# Mutating a nanobody against a UrcA family protein

The target is a UrcA family protein from Parvibaculum, possibly a single domain of it.

Target sequence: MRKTMNILAASAFAAGTALSALPAAAAPTPASELSTGDAEELCSRLDEQFQFTMKFKADLPYADKARALHQSGVEKCEGGNPAEGVSDLRQSLKTMYVEPSTL

The binder is a nanobody (VHH) of 121 residues, numbered sequentially rather than by an antibody scheme.

Starting sequence: QVQLVESGGGLVQAGGSLRLSCAASGYTDSVDAYGWFRQAPGKEREGVAAMSANGIFTLYADSVKGRFTISRDKGKNTVYLQMDSLKPEDTATYYCAAAEPSGRGGLFTHWGQGTQVTVSS

Modelled complex:
Amino acid sequence: MRKTMNILAASAFAAGTALSALPAAAAPTPASELSTGDAEELCSRLDEQFQFTMKFKADLPYADKARALHQSGVEKCEGGNPAEGVSDLRQSLKTMYVEPSTL
Amino acid sequence: QVQLVESGGGLVQAGGSLRLSCAASGYTDSVDAYGWFRQAPGKEREGVAAMSANGIFTLYADSVKGRFTISRDKGKNTVYLQMDSLKPEDTATYYCAAAEPSGRGGLFTHWGQGTQVTVSS
């Protein structure tokens, strides 16, 4: 099934819907401030979120960029740099207009 | 196999609310995501909302974010779509769908019959 470009036109962000979309003020802890344990847990959580998101958004124009960021993030998470991995995984999800999960 | 049956559609005034239900039965253990899709006459079917079967993740189309909420009652094996602040452009046939981890990411392979939602101005 091909998804429409209207999902990609998240330029509705520019329409000032932020007040009605204040989902969670649980602002994510910056990657540089995460404990190693939290960073490792987020690595797993954000990877799962990416896999779920791809069931819905895989055919969109930004999907290749998101895949590249995701691959970079997973490599860092598995390579002993979980905080840097979390940073890339968050950016992958944001590239798809998805709010990254928190712990 | 998984069977999906939608209900709760109808006619509603703009600004109103509806709650759609999707009863899932059969071999639901293999489902890893549920979704709601819609199709208006003359348009391609589009994704509206999805959730992982374990309930941890949800996703919404930008056009419905803040107005629609997907949820699931695991005990009743039922997926819901709460639709608030409805607009005439939400008029469509709404379909419940289920995805399996059969190695094809992004594939919803089980579909309900659809339920009509009509939003009058």

The site centers on the target's helical stretch from Arg45 to Phe56, which mixes aromatic and charged side chains. At the outset, binder Ala33, Ala50, Ser52, Phe57 and Leu59 gather around target Phe52, and binder Asp32 forms a salt bridge with target Lys55.

All structures and effects on binding here come from computation, not laboratory measurement. Each design is built on, and compared with, the best so far, called the baseline.

## Design 1

Q: If I introduce P101A, does predicted binding go down?

A: No, it goes up in the model. Neither proline nor alanine at this CDR3 position makes lasting contact with the target, so contacts do not explain the gain. Removing proline's ring may let the loop settle more comfortably. P101A joins the baseline.

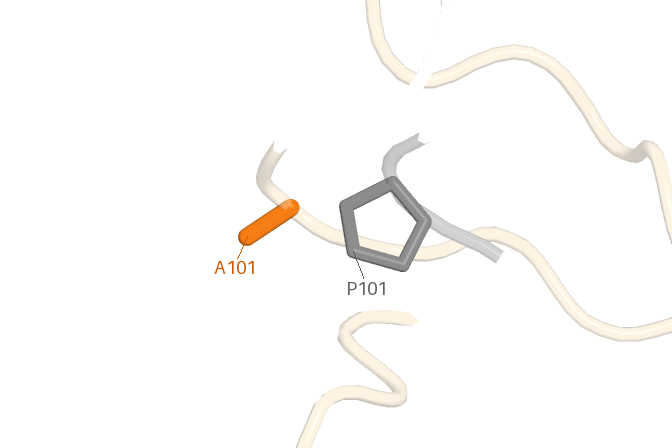
P101A, with the old side chain gray and the new one orange; target residues are blue in close-ups, but none is near enough to appear here. Each close-up shows one of several predicted models, with close polar atoms joined by dashes; the text follows the consensus of the predictions, so the two can differ.

## Design 2

Q: Is F57W tolerated without loss of predicted affinity?

A: No, computed affinity falls. In CDR2, Phe57 lies against target Arg45, Glu48, Gln49 and Phe52, whereas tryptophan keeps only Gln49 and Phe52. The larger ring seems to sit less well along the helix in this background. Phe57 stays.

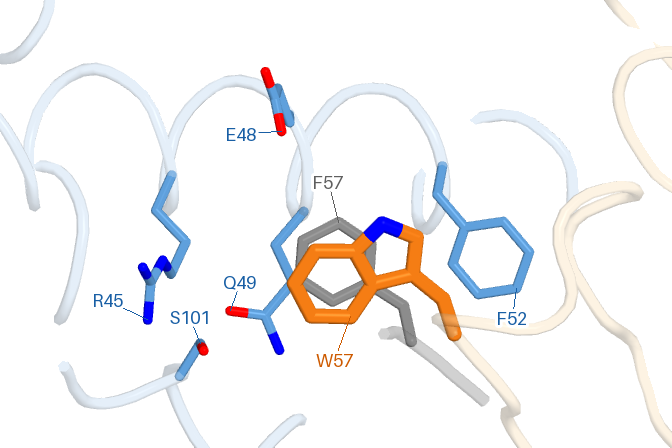
F57W with target Arg45, Glu48, Gln49, Phe52 and Ser101.

## Design 3

Q: Which better describes D32E/F57W/L59P in the model: a stronger binder than the baseline, or a weaker one?

A: A far weaker one, with no reliable predicted placement on the target. The mutations disturb Asp32's salt bridge partnership with target Lys55, Phe57's seat on the helix, and Leu59's contact with target Phe52, Thr53, Phe56 and Val98. This design cannot apportion the blame, and none is kept.

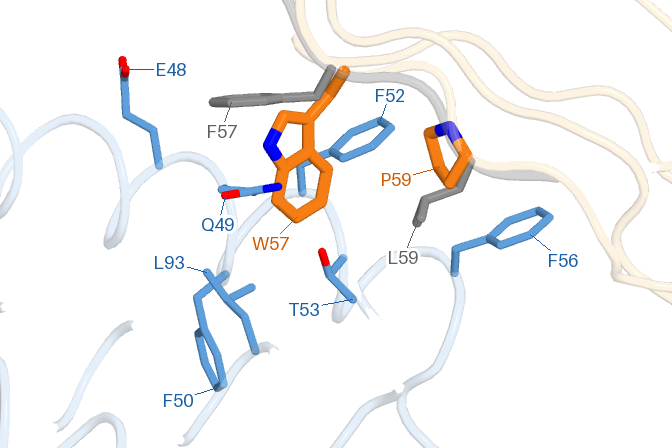
F57W and L59P laid onto the baseline's pose, near target Gln49, Phe52, Thr53 and Phe56.

## Design 4

Q: True or false: S52G would boost predicted affinity for the target.

A: False; modelled affinity drops sharply. Ser52 in CDR2 rests against target Phe52, but glycine only grazes that ring, and the binder shifts position. Even this small side chain apparently helps seat the ring, or glycine's flexibility unsettles the loop. Serine stays.

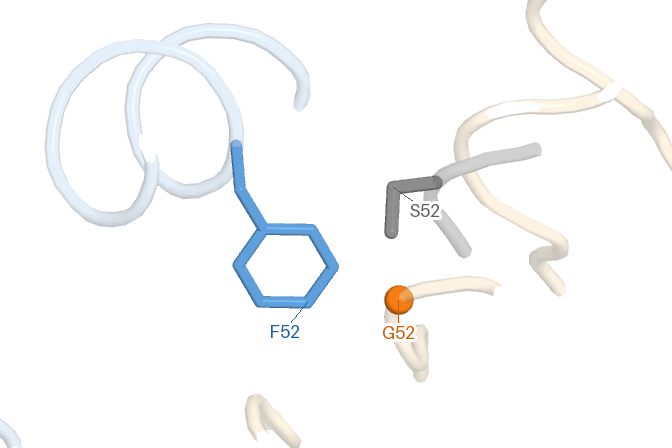
S52G beside target Phe52.

## Design 5

Q: What does A99G do to the computed strength of the complex?

A: Nothing notable is predicted. Ala99 in CDR3 presses against target Lys55, and glycine retains only a faint contact. The methyl group seems to contribute little, and the baseline is unchanged.

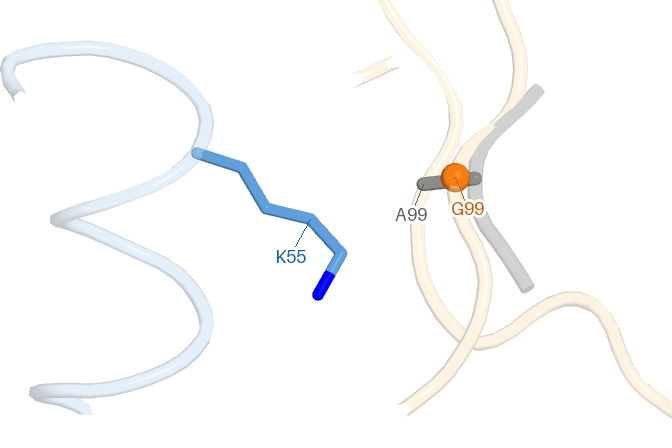
A99G beside target Lys55.

## Design 6

Q: I'm worried L59S might wreck predicted binding. Should I be?

A: No, the model leaves binding about where it was. Leu59 in CDR2 covers target Phe52, Thr53, Phe56 and Val98, while serine reaches only Phe56, and binder Ala99 loses its contact with target Lys55.

New contacts nearby may compensate. The backbone of binder Tyr60 hydrogen-bonds to target Lys57, binder Asp62 meets target Tyr97, and binder Lys65 hydrogen-bonds to that tyrosine's backbone. With no net gain, Leu59 stays.

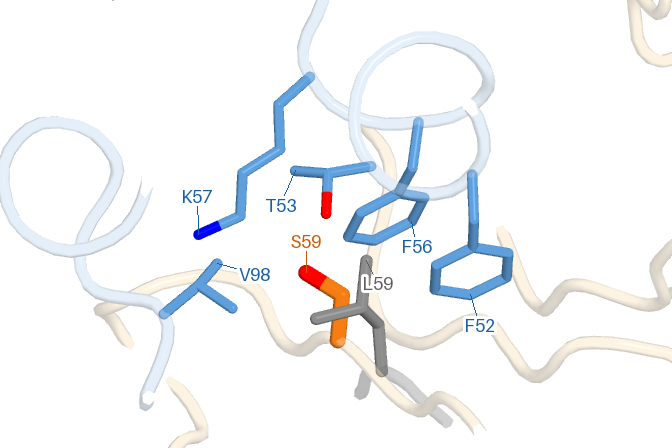
L59S with target Phe52, Thr53, Phe56, Lys57 and Val98.

## Design 7

Q: If I introduce I56V/G106S, does predicted binding go down?

A: Yes, it drops in the model. Before and after, CDR2 position 56 only brushes target Arg45, and CDR3 position 106 only brushes target Lys55. These contacts explain little, though the binder does shift. Serine might restrict a loop shape that glycine allows, but neither mutation is isolated. Both are set aside.

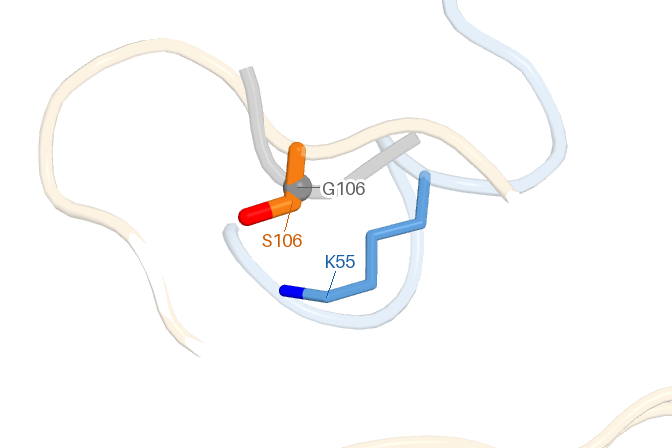
G106S near target Lys55, with the old binder laid onto the new pose.

## Design 8

Q: Is L59P tolerated without loss of predicted affinity?

A: No, the computed loss is large, and no dependable pose emerges. Since serine is tolerated here, losing leucine's hydrophobic contacts is unlikely to be the whole cause. Proline lacks a backbone NH and probably distorts the strand facing target Phe52 and Phe56. This mutation alone could account for Design 3, and it is discarded.

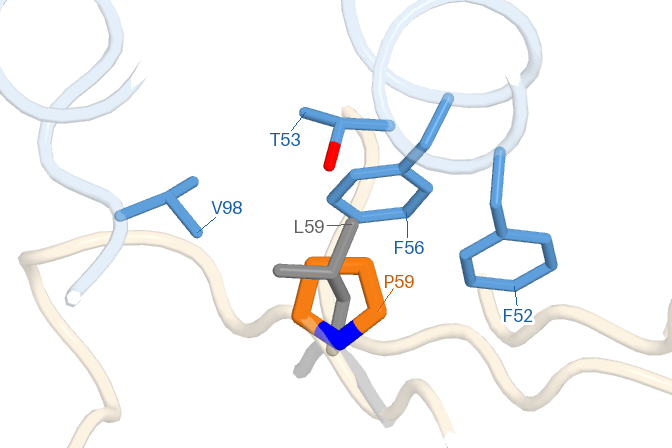
L59P with target Phe52, Thr53, Phe56 and Val98.

## Design 9

Q: Is D32Y/M51L/A99E predicted to be a stronger binder than the baseline, or a weaker one?

A: A weaker one, by prediction. In CDR1, Tyr32 still touches target Lys55 but cannot form aspartate's salt bridge. Glu99 supplies a bridge instead, while binder Ala33 loses contact with that lysine. CDR2 position 51 just skims target Phe52 either way.

Relocating the negative charge is evidently not enough in this combination, though the individual effects are unknown. The baseline stands.

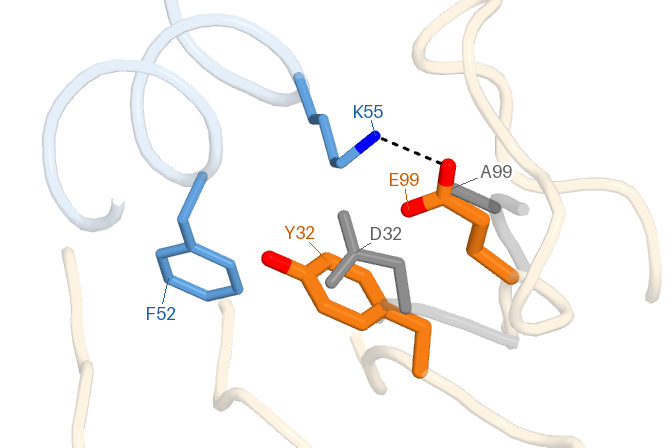
D32Y and A99E with target Phe52 and Lys55.

## Design 10

Q: True or false: L107G would boost predicted affinity.

A: True, computed affinity goes up. Leu107 in CDR3 has no persistent target contact, and glycine comes lightly against target Lys55. So faint a contact hardly explains the gain; shedding bulk may let the loop lie closer to the helix. L107G is carried forward.

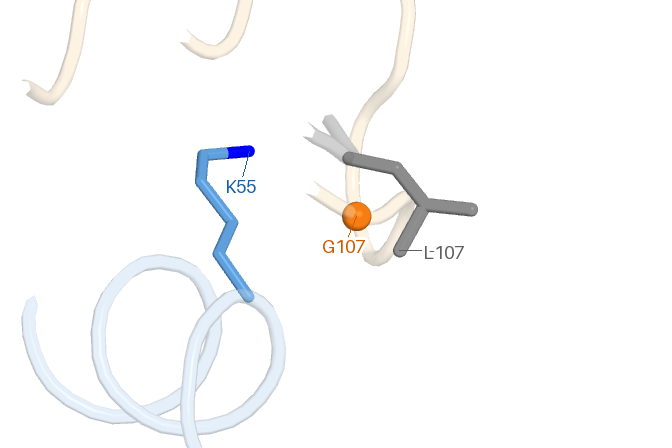
L107G near target Lys55.

## Design 11

Q: What does I56V/F57W/F108M do to the computed strength of the complex?

A: It strengthens the modelled complex. Position 56 makes no steady contact with the target as either residue. Trp57 keeps target Arg45, Gln49 and Phe52, trading Glu48 for Ser101. In CDR3, Met108 keeps target Lys55 but gives up Phe56, and the backbone of binder Gly105 gains a hydrogen bond to target Arg67.

F57W alone is unfavorable in Design 2, so either its context matters or its companions outweigh it. All three mutations enter the baseline, with the credit undivided.

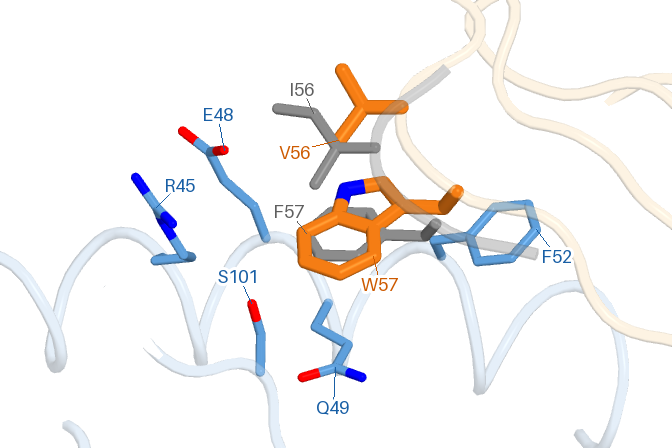
F57W and I56V with target Arg45, Glu48, Gln49, Phe52 and Ser101.

## Design 12

Q: I'm worried D32V/L59R/G107W might wreck predicted binding. Should I be?

A: Yes, binding is predicted to worsen greatly, and the model cannot place the binder with confidence. Val32 removes the charge paired with target Lys55, Arg59 brings a charge to a largely hydrophobic patch, and Trp107 adds bulk where glycine skirts target Met54, Lys55 and Ala58. Any of these could contribute, and none is kept.

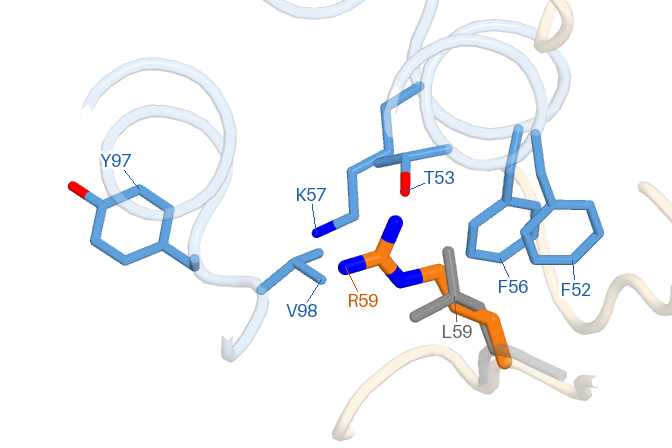
L59R laid onto the baseline's pose, near target Phe52, Thr53, Phe56 and Val98.

## Design 13

Q: If I introduce E100D, does predicted binding go down?

A: No, it holds steady in the model. Either acid at this CDR3 position has only marginal contact with target Lys55. Binder Ala33 gains contact with the lysine while Asp32 loses its salt bridge, suggesting that this bridge is not indispensable. Glu100 stays.

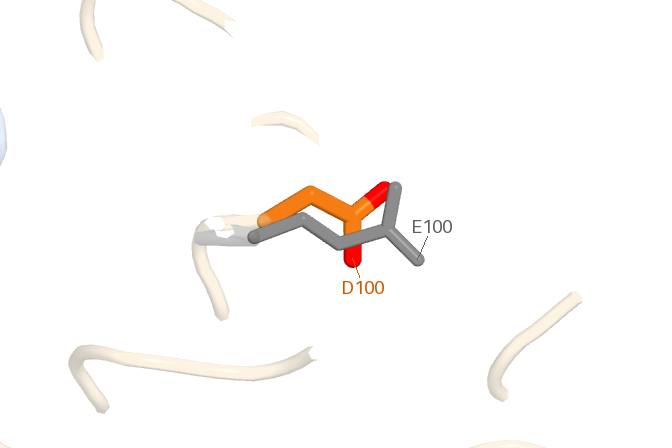
E100D, with no target residue close enough to be drawn.

## Design 14

Q: Is S52Q/L59I/G107L tolerated without loss of predicted affinity?

A: No, much of the computed affinity is lost. Gln52 still meets target Phe52. Ile59 keeps target Phe52 and Phe56 but exchanges Thr53 and Val98 for Lys57. Leu107 makes the same light contacts as glycine, yet binder Gly105 loses its backbone hydrogen bonds to target Gln51 and Arg67.

Restoring Leu107 undoes the favorable mutation of Design 10 and may displace the loop, though the other mutations could also matter. The baseline is retained.

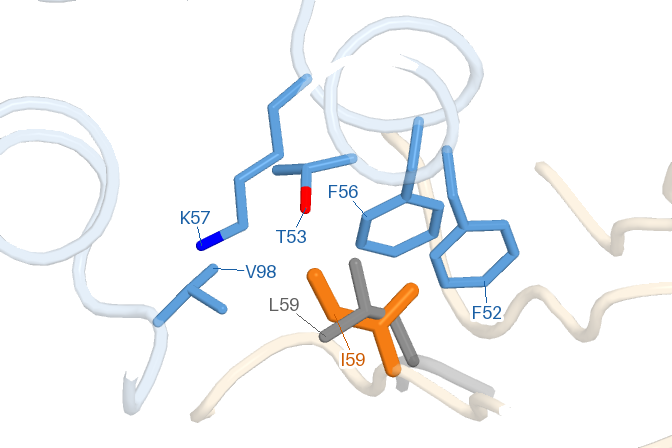
L59I with target Phe52, Thr53, Phe56, Lys57 and Val98.

## Design 15

Q: Which better describes A99G/G103N in the model: a stronger binder than the baseline, or a weaker one?

A: A stronger one, by prediction. Gly99 eases away from target Lys55, and binder Ala33 gains contact with it. CDR3 position 103 goes from grazing target Gln51 to forming a backbone hydrogen bond with Lys55.

A99G alone is neutral in Design 5, which points toward Asn103, but the background differs and the pair may cooperate. Both are carried forward.

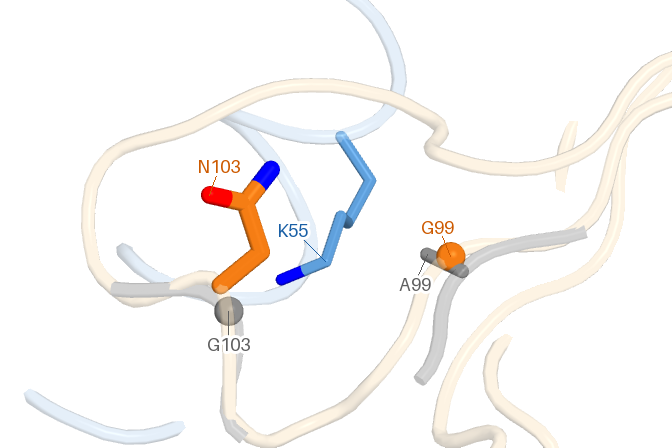
A99G and G103N around target Lys55.

## Design 16

Q: True or false: M108F would boost predicted affinity.

A: False; modelled affinity goes down. Phenylalanine keeps methionine's contact with target Lys55 and regains Phe56. However, binder Asn103 loses its backbone hydrogen bond to Lys55, and Glu100 forms one instead. Flexible methionine may suit the arrangement around this lysine better than a rigid ring, despite the ring's wider reach. Met108 stays.

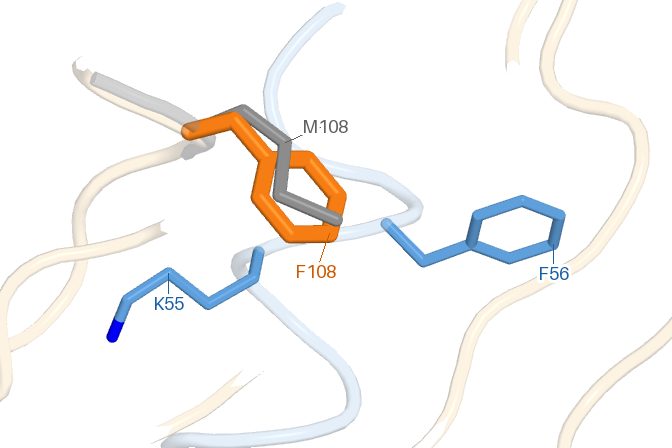
M108F with target Lys55 and Phe56.

## Design 17

Q: What does G99Q do to the computed strength of the complex?

A: It greatly weakens the predicted complex, leaving no trustworthy pose. Gly99 sits at the edge of contact with target Lys55, and glutamine probably crowds the space that the lysine and the surrounding loop now use. Glycine stays.

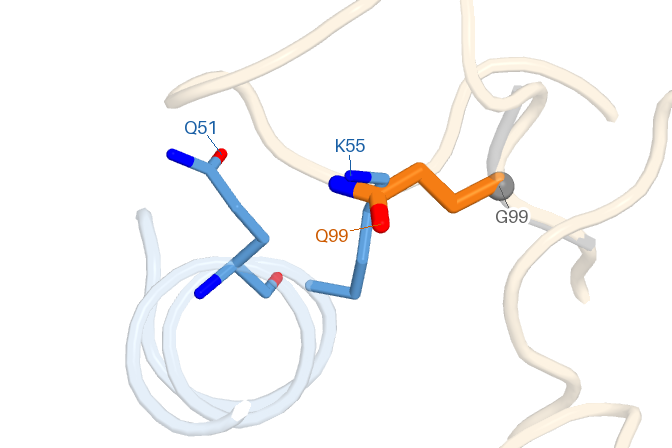
G99Q laid onto the baseline's pose, near target Gln51 and Lys55.

## Design 18

Q: I'm worried G99V might wreck predicted binding. Should I be?

A: Yes, binding is predicted to become much worse. Valine presses on target Lys55 more than glycine does, and binder Asp32 also closes against it. But binder Ala33 loses that lysine, Asn103 loses its hydrogen bond to it, and binder Arg45 in the framework loses a salt bridge with target Asp59. As with glutamine, added bulk seems to disrupt the surrounding fit. Gly99 stays.

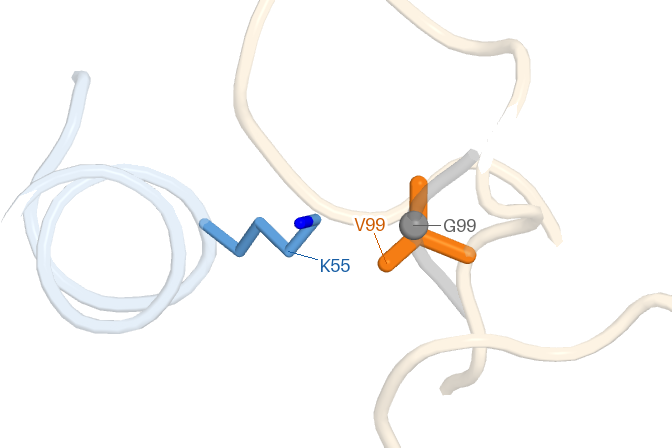
G99V beside target Lys55.

## The resulting nanobody

The best overall is Design 15, carrying I56V/F57W/A99G/P101A/G103N/L107G/F108M. It is predicted to bind far better than the starting nanobody, with a confidently modelled interface.

Final sequence: QVQLVESGGGLVQAGGSLRLSCAASGYTDSVDAYGWFRQAPGKEREGVAAMSANGVWTLYADSVKGRFTISRDKGKNTVYLQMDSLKPEDTATYYCAAGEASNRGGGMTHWGQGTQVTVSS

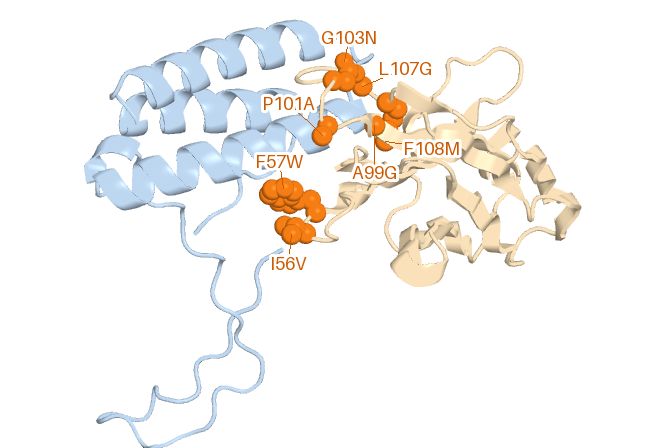
The whole final complex, with the target pale blue, the binder pale orange and side chains that differ from the start as orange spheres.

## What this target wants from a binder

The predictions favor a close fit around target Phe52 and Phe56. Binder Ala33, Ala50, Ser52, Trp57 and Leu59 surround Phe52, while Ala50, Leu59 and framework Phe37 meet Phe56. Position 52 prefers serine to glycine. Position 57 carries an aromatic ring, with tryptophan favored only alongside other mutations, and position 59 accepts leucine or serine.

Target Lys55 is the other hub, met by binder Asp32, Ala33, Met108 and the backbone of Asn103. Here the predictions favor room: glycine or alanine at 99, glycine at 107 and, in the final setting, methionine over phenylalanine at 108. Away from the contacts, alanine is preferred to proline at 101.

Polar contacts complete the modelled interface. Binder Arg104 pairs with target Asp47, binder Arg45 pairs with target Asp59, and the backbone of binder Gly105 hydrogen-bonds to target Gln51 and Arg67, although none of these positions is itself mutated.

The predictions argue against proline at 59, glycine at 52, and bulk at 99 or 107. They also caution against chasing an extra contact with the target when it costs the hydrogen bonds already made by the CDR3 backbone.